Target, L-rhamnose mutarotase from Eubacteriales: MIRIGRTARLKPDGLEGYQRLHTAVWPQIKEVLKKAGIRNYSIFCADGLLFSYYEVEERNLGQIEKMWAENQICAEWEAEADRFREPWNPQTSQDIWKDMEPVFYLE

Starting nanobody: QVQLQESGGGLVQAGGSLRLSCAASGNIVSNYNMGWYRQAPGKEREFVAGIIVGRLVYADSVKGRFTISRDNAKNTVYLQMNSLKPEDTAVYYCAAFKFLEPGVYWGQGTQVTVSS

The two are predicted to dock like this:
């Protein structure tokens, strides 16, 4: 199991809509995440920033990406979430999430 | 606007080696997850190897035989394939993506044929 942390920016008035979207995550999205073996998926917010955390088997990363990328429902879900998020560097990319460096871990 | 171009495929005898290259437009090799996938006739495209969330990842069927690497200065990803088997015969595709995000960029593929 590896632990992955990422951070993203909310649009100025995006928090309420983002929270609302996550009160009823589509069952198909939850099923894909479960089949992928993604565990302890958590999203936190402070000061207009999102912080996501999840755990996954390293060996499954390539197959998980194929599963996600080929699923139309996943694409529709990401489009809904993007209504409330904005890119870090919109002039150079459309990247939403930025990878976080791990600093500390205690079992 | 990401463009990927694979090269280095061909015909090789079992036990031989090939090195595939994936040249990318722009500065994407350092900023994207990069992967190699393959598709044999009549089968689904399957994962082979990748540089994903800062980690080198291999399918079990190629672990120990294939090595993925990147050269950020040349914006290129390589797949060194050693000890090739007839089962490795497939079209090999390069992909660039952000993990769990929409938009996978695919190359056109390069054919690898391993004869017995």
């Amino acid at each position: 199991m590896i632990r992955i942390g990422r951070t993203a920016r909310l649009k100025p008035d995006g928090l309420e809509g983002y929270q609302r979207l996550h009160t009823a995550v589509w069952p198909q999205i939850k099923e894909v995440l479960k089949k992928a073996g993604i565990r302890n998926y958590s999203i936190f917010c402070a000061d207009g920033l999102l912080f996501s955390y999840y755990e996954v088997e390293e060996r499954n990363l390539g197959q998980i990406e194929k599963m996600w990328a080929e699923n139309q429902i996943c694409a529709e879900w990401e489009a809904e979430a993007d209504r409330f998020r904005e890119p870090w560097n919109p002039q150079t990319s459309q990247d939403i999430w930025k990878d976080m460096e791990p600093v500390f871990y205690l079992e | 606007q990401v463009q990927l171009q694979e090269s280095g495929g061909g015909l090789v005898q079992a036990g031989g080696s090939l090195r595939l290259s994936c040249a990318a437009s722009g500065n994407i090799v350092s900023n994207y997850n990069m992967g190699w996938y393959r598709q044999a006739p009549g089968k689904e495209r399957e994962f082979v190897a990748g540089i994903i969330v800062g980690r080198l990842v291999y399918a079990d069927s190629v672990k120990g035989r294939f090595t993925i690497s990147r050269d950020n200065a040349k914006n290129t990803v390589y797949l060194q394939m050693n000890s090739l088997k007839p089962e490795d015969t497939a079209v090999y595709y390069c992909a660039a993506f952000k993990f769990l995000e929409p938009g996978v960029y695919w190359g056109q593929g390069t054919q690898v044929t391993v004869s017995s």

The nanobody sits against a target helix carrying L61, G62, E65, K66, W68 and A69. Its CDR2 and CDR3 loops also reach the target's strand residues I2, I4, R6 and Y54, and CDR3 extends to target I38, E78, D95 and W97. Numbering runs sequentially along each chain, without an antibody scheme. Every structure and binding outcome here is a computed prediction, and none comes from an assay. Mutations are always in the nanobody, and each variant is built on and compared with the working design, the best so far.

What do Y32I and F97D do to the starting nanobody? Y32 in CDR1 grazes target D95, and F97 in CDR3 rests against target E65. Predicted binding is reduced, and the model finds no reliable pose. An aspartate facing a glutamate may be repelled, though Y32I could contribute too.

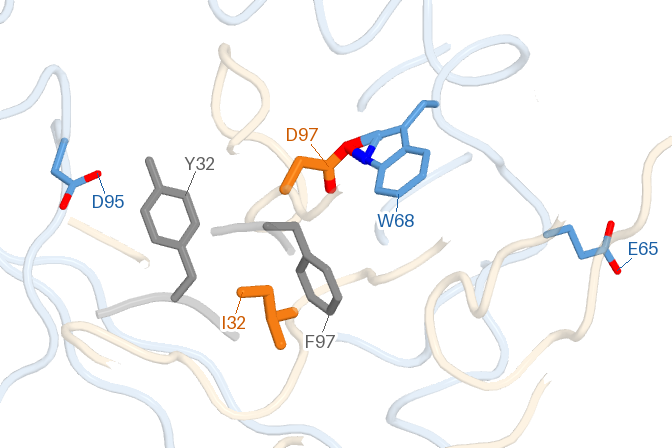
F97D and Y32I near target E65, W68 and D95, with old side chains gray, new ones orange and target residues blue. In every panel, a dashed line is a polar contact in that particular model; the text follows the consensus of the predictions, so the two can differ.

How about R55I with F97N? R55 in CDR2 lies against target I2 and forms a salt bridge with E58, while F97 covers target E65. This variant is less likely to bind, by the model, and its placement is uncertain. Asparagine is neutral, so losing the ring at 97 may matter apart from charge, although isoleucine also cannot make a salt bridge.

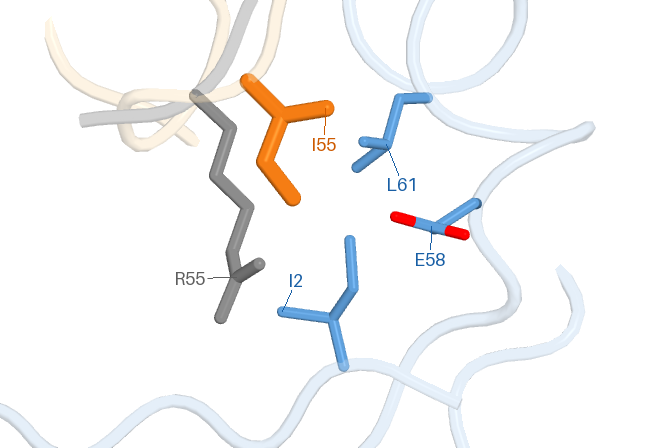
R55I beside target I2, E58 and L61.

What happens with G54N and F99L? G54 in CDR2 has no lasting contact. F99 in CDR3 touches target Y54, L61, I64 and E65, and its backbone hydrogen-bonds to target R6. Predicted binding is improved, and this becomes the working design.

N54 makes no steady contact either. L99 keeps the backbone bond and packs against target I64. Nanobody L100 gains target L33, and V104 and W106 gain target E65, while R55 loses its salt bridge and V57 its packing. The smaller leucine may let CDR3 settle differently, but neither mutation is tested alone.

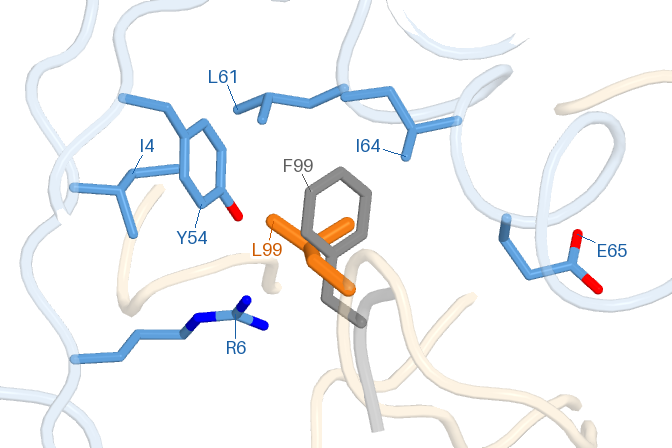
F99L among target I4, R6, Y54, L61, I64 and E65.

Do Y32F and L56Q make a difference? Y32 now hydrogen-bonds to target D95, and L56 in CDR2 brushes target E58. Predicted binding is essentially unchanged, so neither is kept. F32 lacks the hydroxyl and loses the bond, while Q56 remains peripheral. Nanobody E101 also no longer sits close to the like-charged target D95, which may offset the loss.

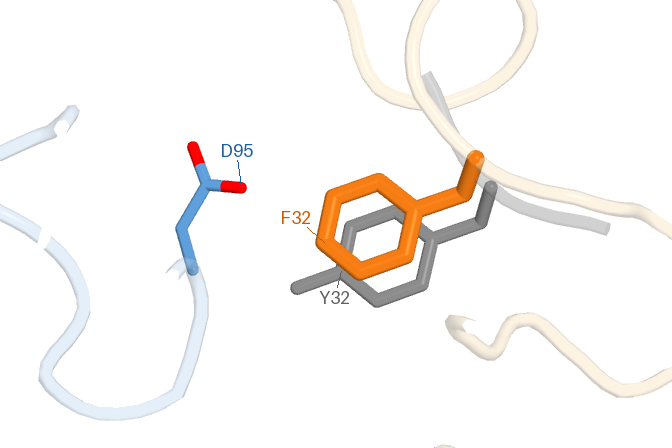
Y32F beside target D95.

What comes of V57H and L99M? V57 in CDR2 lightly touches target E58 and L61, while L99 meets target I64 and R6. The pair is computed to be unfavorable, with no dependable pose. Flexible methionine may fit less snugly than leucine, or histidine may crowd the helix.

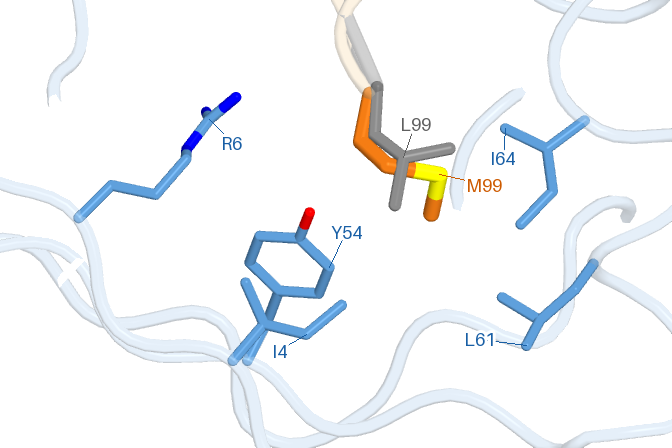
L99M among target I4, R6, Y54, L61 and I64.

And if L99F is paired with L100I? L99 lies against target I64. Its neighbor L100 fills a largely hydrophobic pocket of target L33, I38, Y54, I64 and W68, with a backbone hydrogen bond to W68. Predicted binding is weaker, and the complex is poorly defined. The starting design accommodates F99, so suspicion falls on isoleucine, whose branch near the backbone may not suit the pocket.

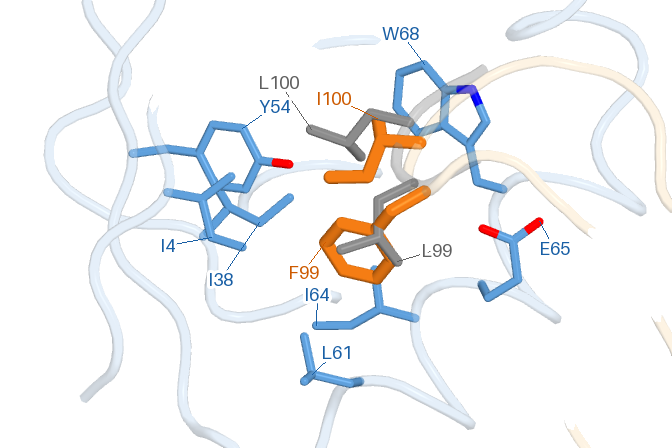
L100I and L99F among target I4, I38, Y54, L61, I64, E65 and W68.

How do L99W and G103L fare? L99 contacts target I64 and R6, and G103, also in CDR3, just reaches target A69. The mutations are expected to reduce affinity, and no convincing pose emerges. Tryptophan may be too large, and replacing glycine may restrict the bend of the loop.

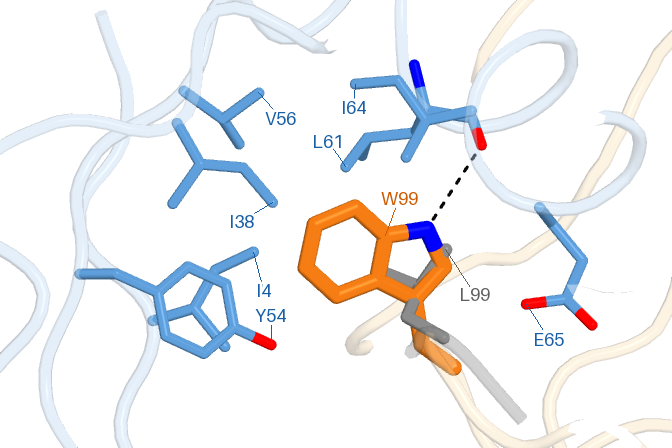
L99W among target I4, I38, Y54, V56, L61, I64 and E65.

What is the effect of R55F and L100E? R55 rests on target I2, and L100 occupies the pocket by target Y54 and W68. Predicted binding is much weaker, without a trustworthy pose. Burying a carboxylate among hydrophobic side chains is costly, which makes L100E the likelier cause.

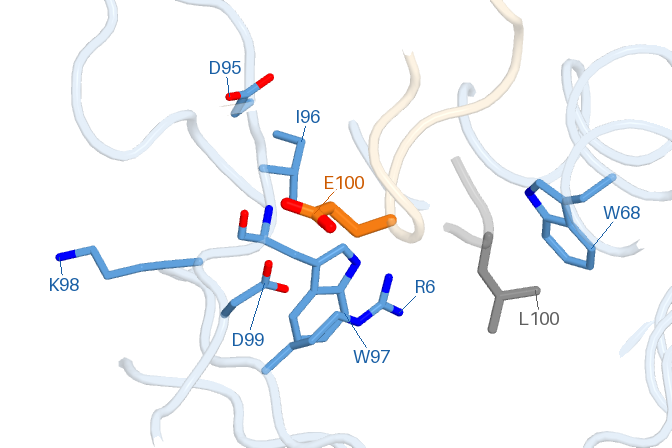
L100E, with the variant laid onto the earlier design's pose, near target R6, W68, D95 and W97.

Where do V57D and L99R lead? V57 skims target E58 and L61, and L99 sits on target I64. By the model, this variant is far less likely to bind, and it cannot be placed reliably. Both charges look awkward: aspartate would approach target E58, and arginine would enter a nonpolar patch near target R6.

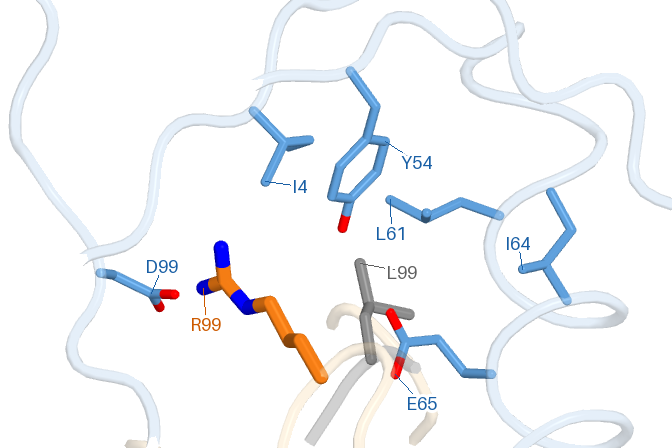
L99R among target I4, Y54, L61, I64, E65 and D99.

What follows from R55Y and V104F? R55 touches target I2, and V104 in CDR3 touches E65 on the target helix. Together they are expected to enhance affinity, and both join the working design.

Y55 keeps the contact with target I2, while F104 spreads across target E65, K66 and A69. Nanobody Y37 adds packing on target G62 and K66, and N33 hydrogen-bonds to target D99, although the salt bridge from framework E44 to target K66 and some packing by L99 and L100 disappear. A broad ring plausibly covers the helix better than valine, but R55Y may share the credit.

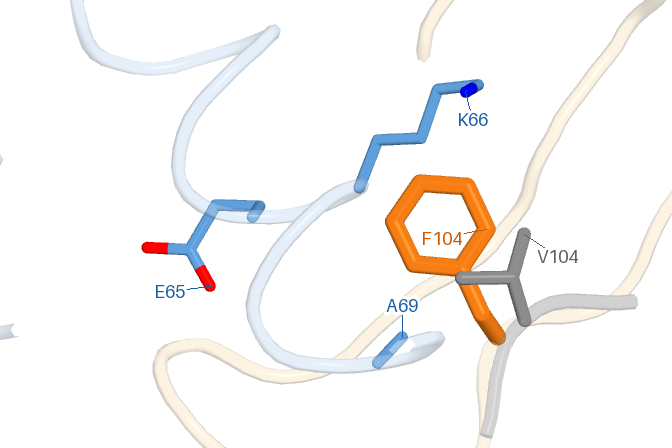
V104F beside target E65, K66 and A69.

What about I52M with K98T? I52 in CDR2 packs against target L61, and K98 in CDR3 against target D95. Predicted binding is sharply reduced, and the pose is uncertain. Threonine removes a positive charge beside an aspartate, and methionine reshapes a hydrophobic contact, so either could be responsible.

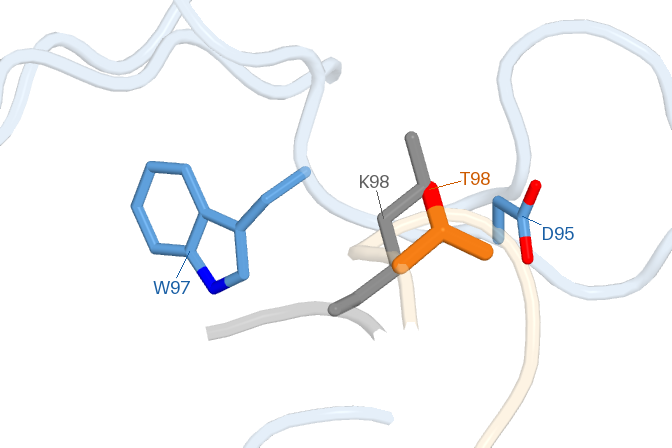
K98T, with the variant laid onto the earlier design's pose, near target D95 and W97.

How does the model judge L100M and F104S? L100 contacts target I38, Y54 and W68, with backbone hydrogen bonds to E65 and W68, while F104 covers target E65, K66 and A69. The combination is computed to be unfavorable.

M100 stays in the pocket and also reaches target L33 and Y41, but loses the backbone bond to E65. S104 hydrogen-bonds to target E65, and nanobody Y37 loses its packing on the helix. One polar bond seems a poor exchange for the ring's coverage.

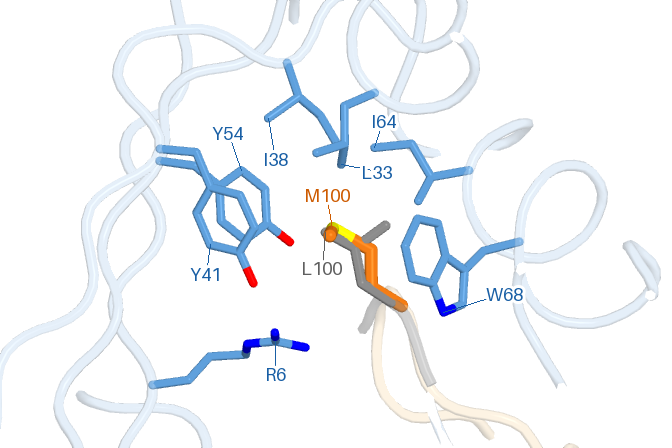
L100M among target R6, L33, I38, Y41, Y54, I64 and W68.

What if the mutations are L56P and L100F? L56 is only marginally in contact with target E58, whereas L100 is seated against target I38, Y54 and W68. A large loss of affinity is predicted, with no settled pose. Proline may distort CDR2, and phenylalanine may strain the pocket.

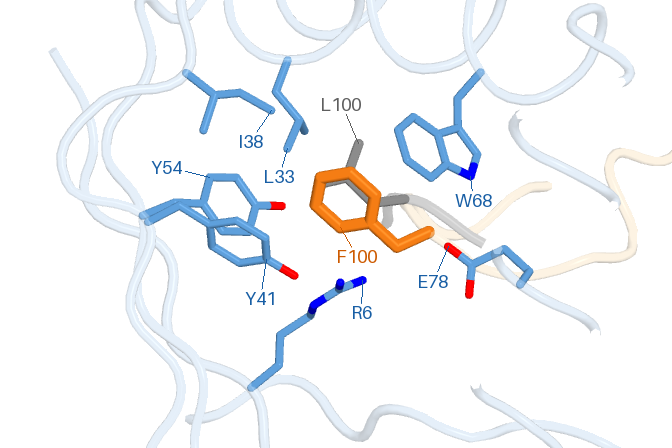
L100F among target R6, L33, I38, Y41, Y54, W68 and E78.

What does L100I do alongside F104A? L100 holds the target pocket, and F104 lies over target E65, K66 and A69. Predicted binding is far weaker, and no clear arrangement is found. Alanine gives up most of the ring's surface, probably compounding a poor fit of isoleucine.

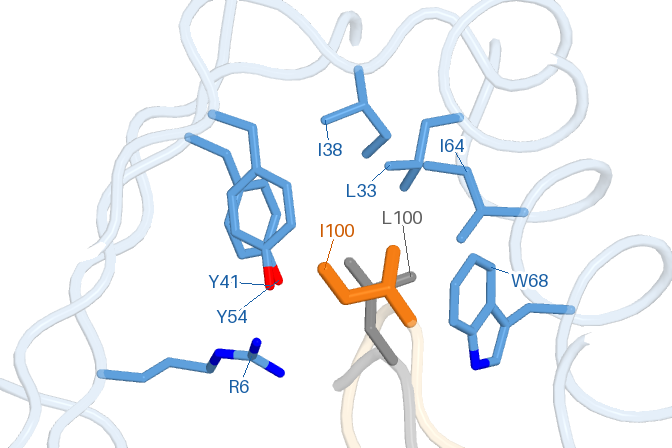
L100I among target R6, L33, I38, Y41, Y54, I64 and W68.

What results from N33D and L99F? N33 in CDR1 hydrogen-bonds to target D99, while L99 now touches target I4 and E65 and keeps its backbone bond to R6. Predicted binding stays about the same, and the working design stands.

The pose shifts. D33 loses the hydrogen bond and only grazes target R6, while F99 adds target Y54, L61 and I64, and nanobody E101 forms a salt bridge with target R6. Gains and losses may cancel, and position 99 appears to accept either leucine or phenylalanine.

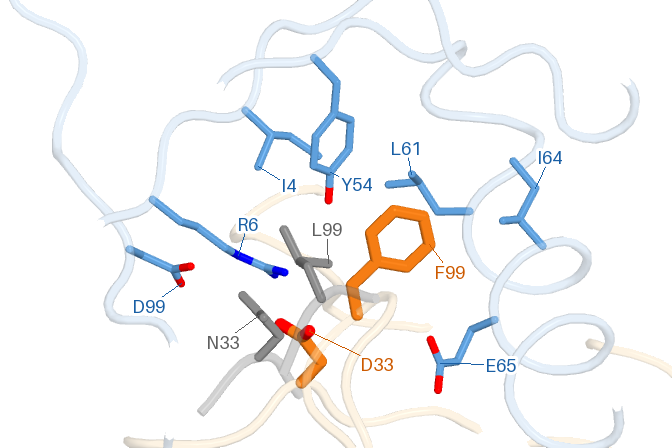
L99F and N33D among target I4, R6, Y54, L61, I64, E65 and D99.

How does L100F behave with F104I? The old residues meet target I38, Y54 and W68, and target E65, K66 and A69, respectively. The variant is less likely to bind, by the model.

F100 keeps both backbone bonds and adds target R6 and I64, so the ring can enter the pocket. However, I104 loses target E65, and nanobody N33, Y37 and F47 each lose a contact. A fuller pocket apparently does not make up for looser contact elsewhere.

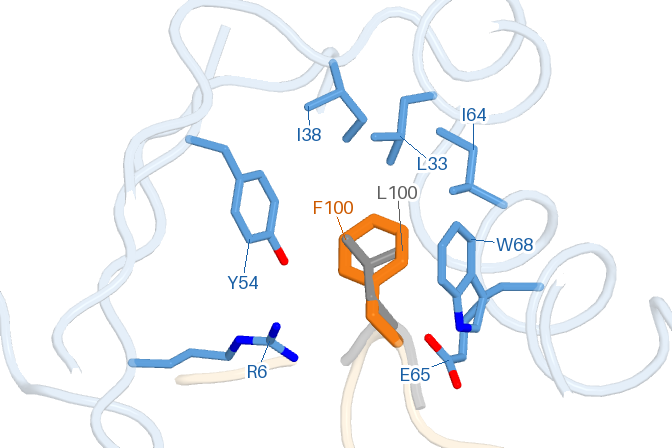
L100F among target R6, L33, I38, Y54, I64, E65 and W68.

And K98F together with L100F? K98 lies against target D95, and L100 against the pocket walls. The pair is computed to be strongly unfavorable, leaving the pose unresolved. Since F100 can be accommodated, losing the lysine near the target's aspartate may account for much of the drop.

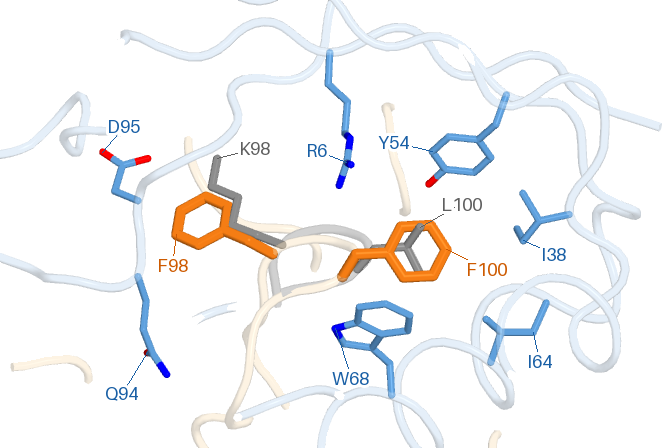
L100F and K98F among target R6, I38, Y54, I64, W68, Q94 and D95.

What do L100Y and F104Y bring? L100 sits by target I38, Y54 and W68, and F104 on the target helix. They are expected to reduce affinity greatly, and the model offers no credible pose. Tyrosine at 100 would probably bury a hydroxyl in nonpolar surroundings, though the hydroxyl at 104 could also interfere.

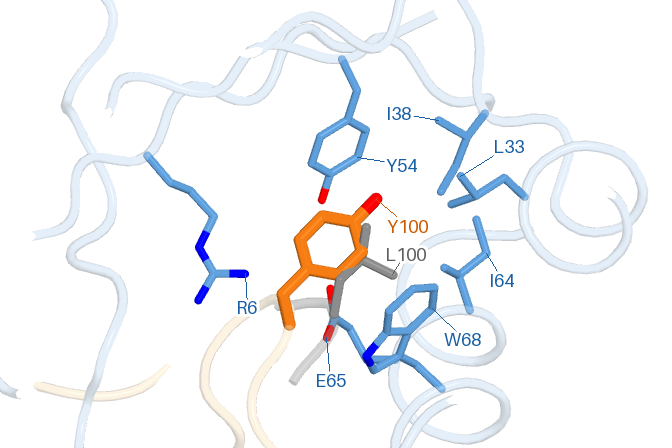
L100Y among target R6, L33, I38, Y54, I64, E65 and W68.

What happens with N31R and E101R? N31 in CDR1 has no stable contact. E101 in CDR3 rests on target W97 and hydrogen-bonds to the backbone of target I96 and W97. Predicted binding is much stronger, and both mutations are carried forward.

R31 forms a salt bridge with target D95, as does nanobody K98, while Y32 gives up its hydrogen bond there. R101 bridges to target E78 and D82 and packs against I96, despite the like charge of target R85 nearby. Matching these acidic patches likely explains the gain, though the share of each arginine is unknown.

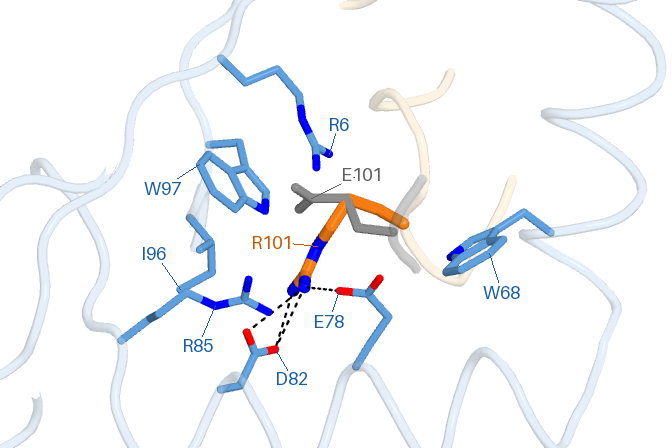
E101R among target R6, W68, E78, D82, R85, I96 and W97.

The best design overall carries N31R, G54N, R55Y, F99L, E101R and V104F. Its modelled interface is confident, and its predicted binding is far stronger than that of the starting nanobody.

Final sequence: QVQLQESGGGLVQAGGSLRLSCAASGNIVSRYNMGWYRQAPGKEREFVAGIIVNYLVYADSVKGRFTISRDNAKNTVYLQMNSLKPEDTAVYYCAAFKLLRPGFYWGQGTQVTVSS

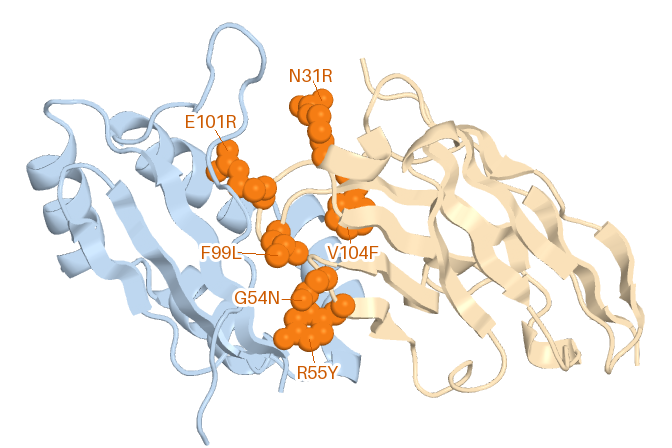
The whole final complex, with the target pale blue, the nanobody pale orange and side chains that differ from the start as orange spheres.

For this target, the predictions favor a hydrophobic CDR3 anchor with positive charges around it. Leucine at nanobody position 100 suits the pocket of target I38, Y54 and W68, and leucine or phenylalanine at 99 suits the neighboring patch, with backbone hydrogen bonds holding both positions. Phenylalanines at 97 and 104 cover the target helix around E65, supported by framework Y37, R45 and F47, while I52 and Y55 meet target L61 and I2. R31 and K98 complement target D95, and R101 complements target E78 and D82.

The predictions disfavor charge at 99 or 100, tryptophan or methionine at 99, any tested replacement of L100 or K98, and smaller side chains at 97 or in place of F104. Because the mutations come in pairs, these preferences for single positions remain inferences.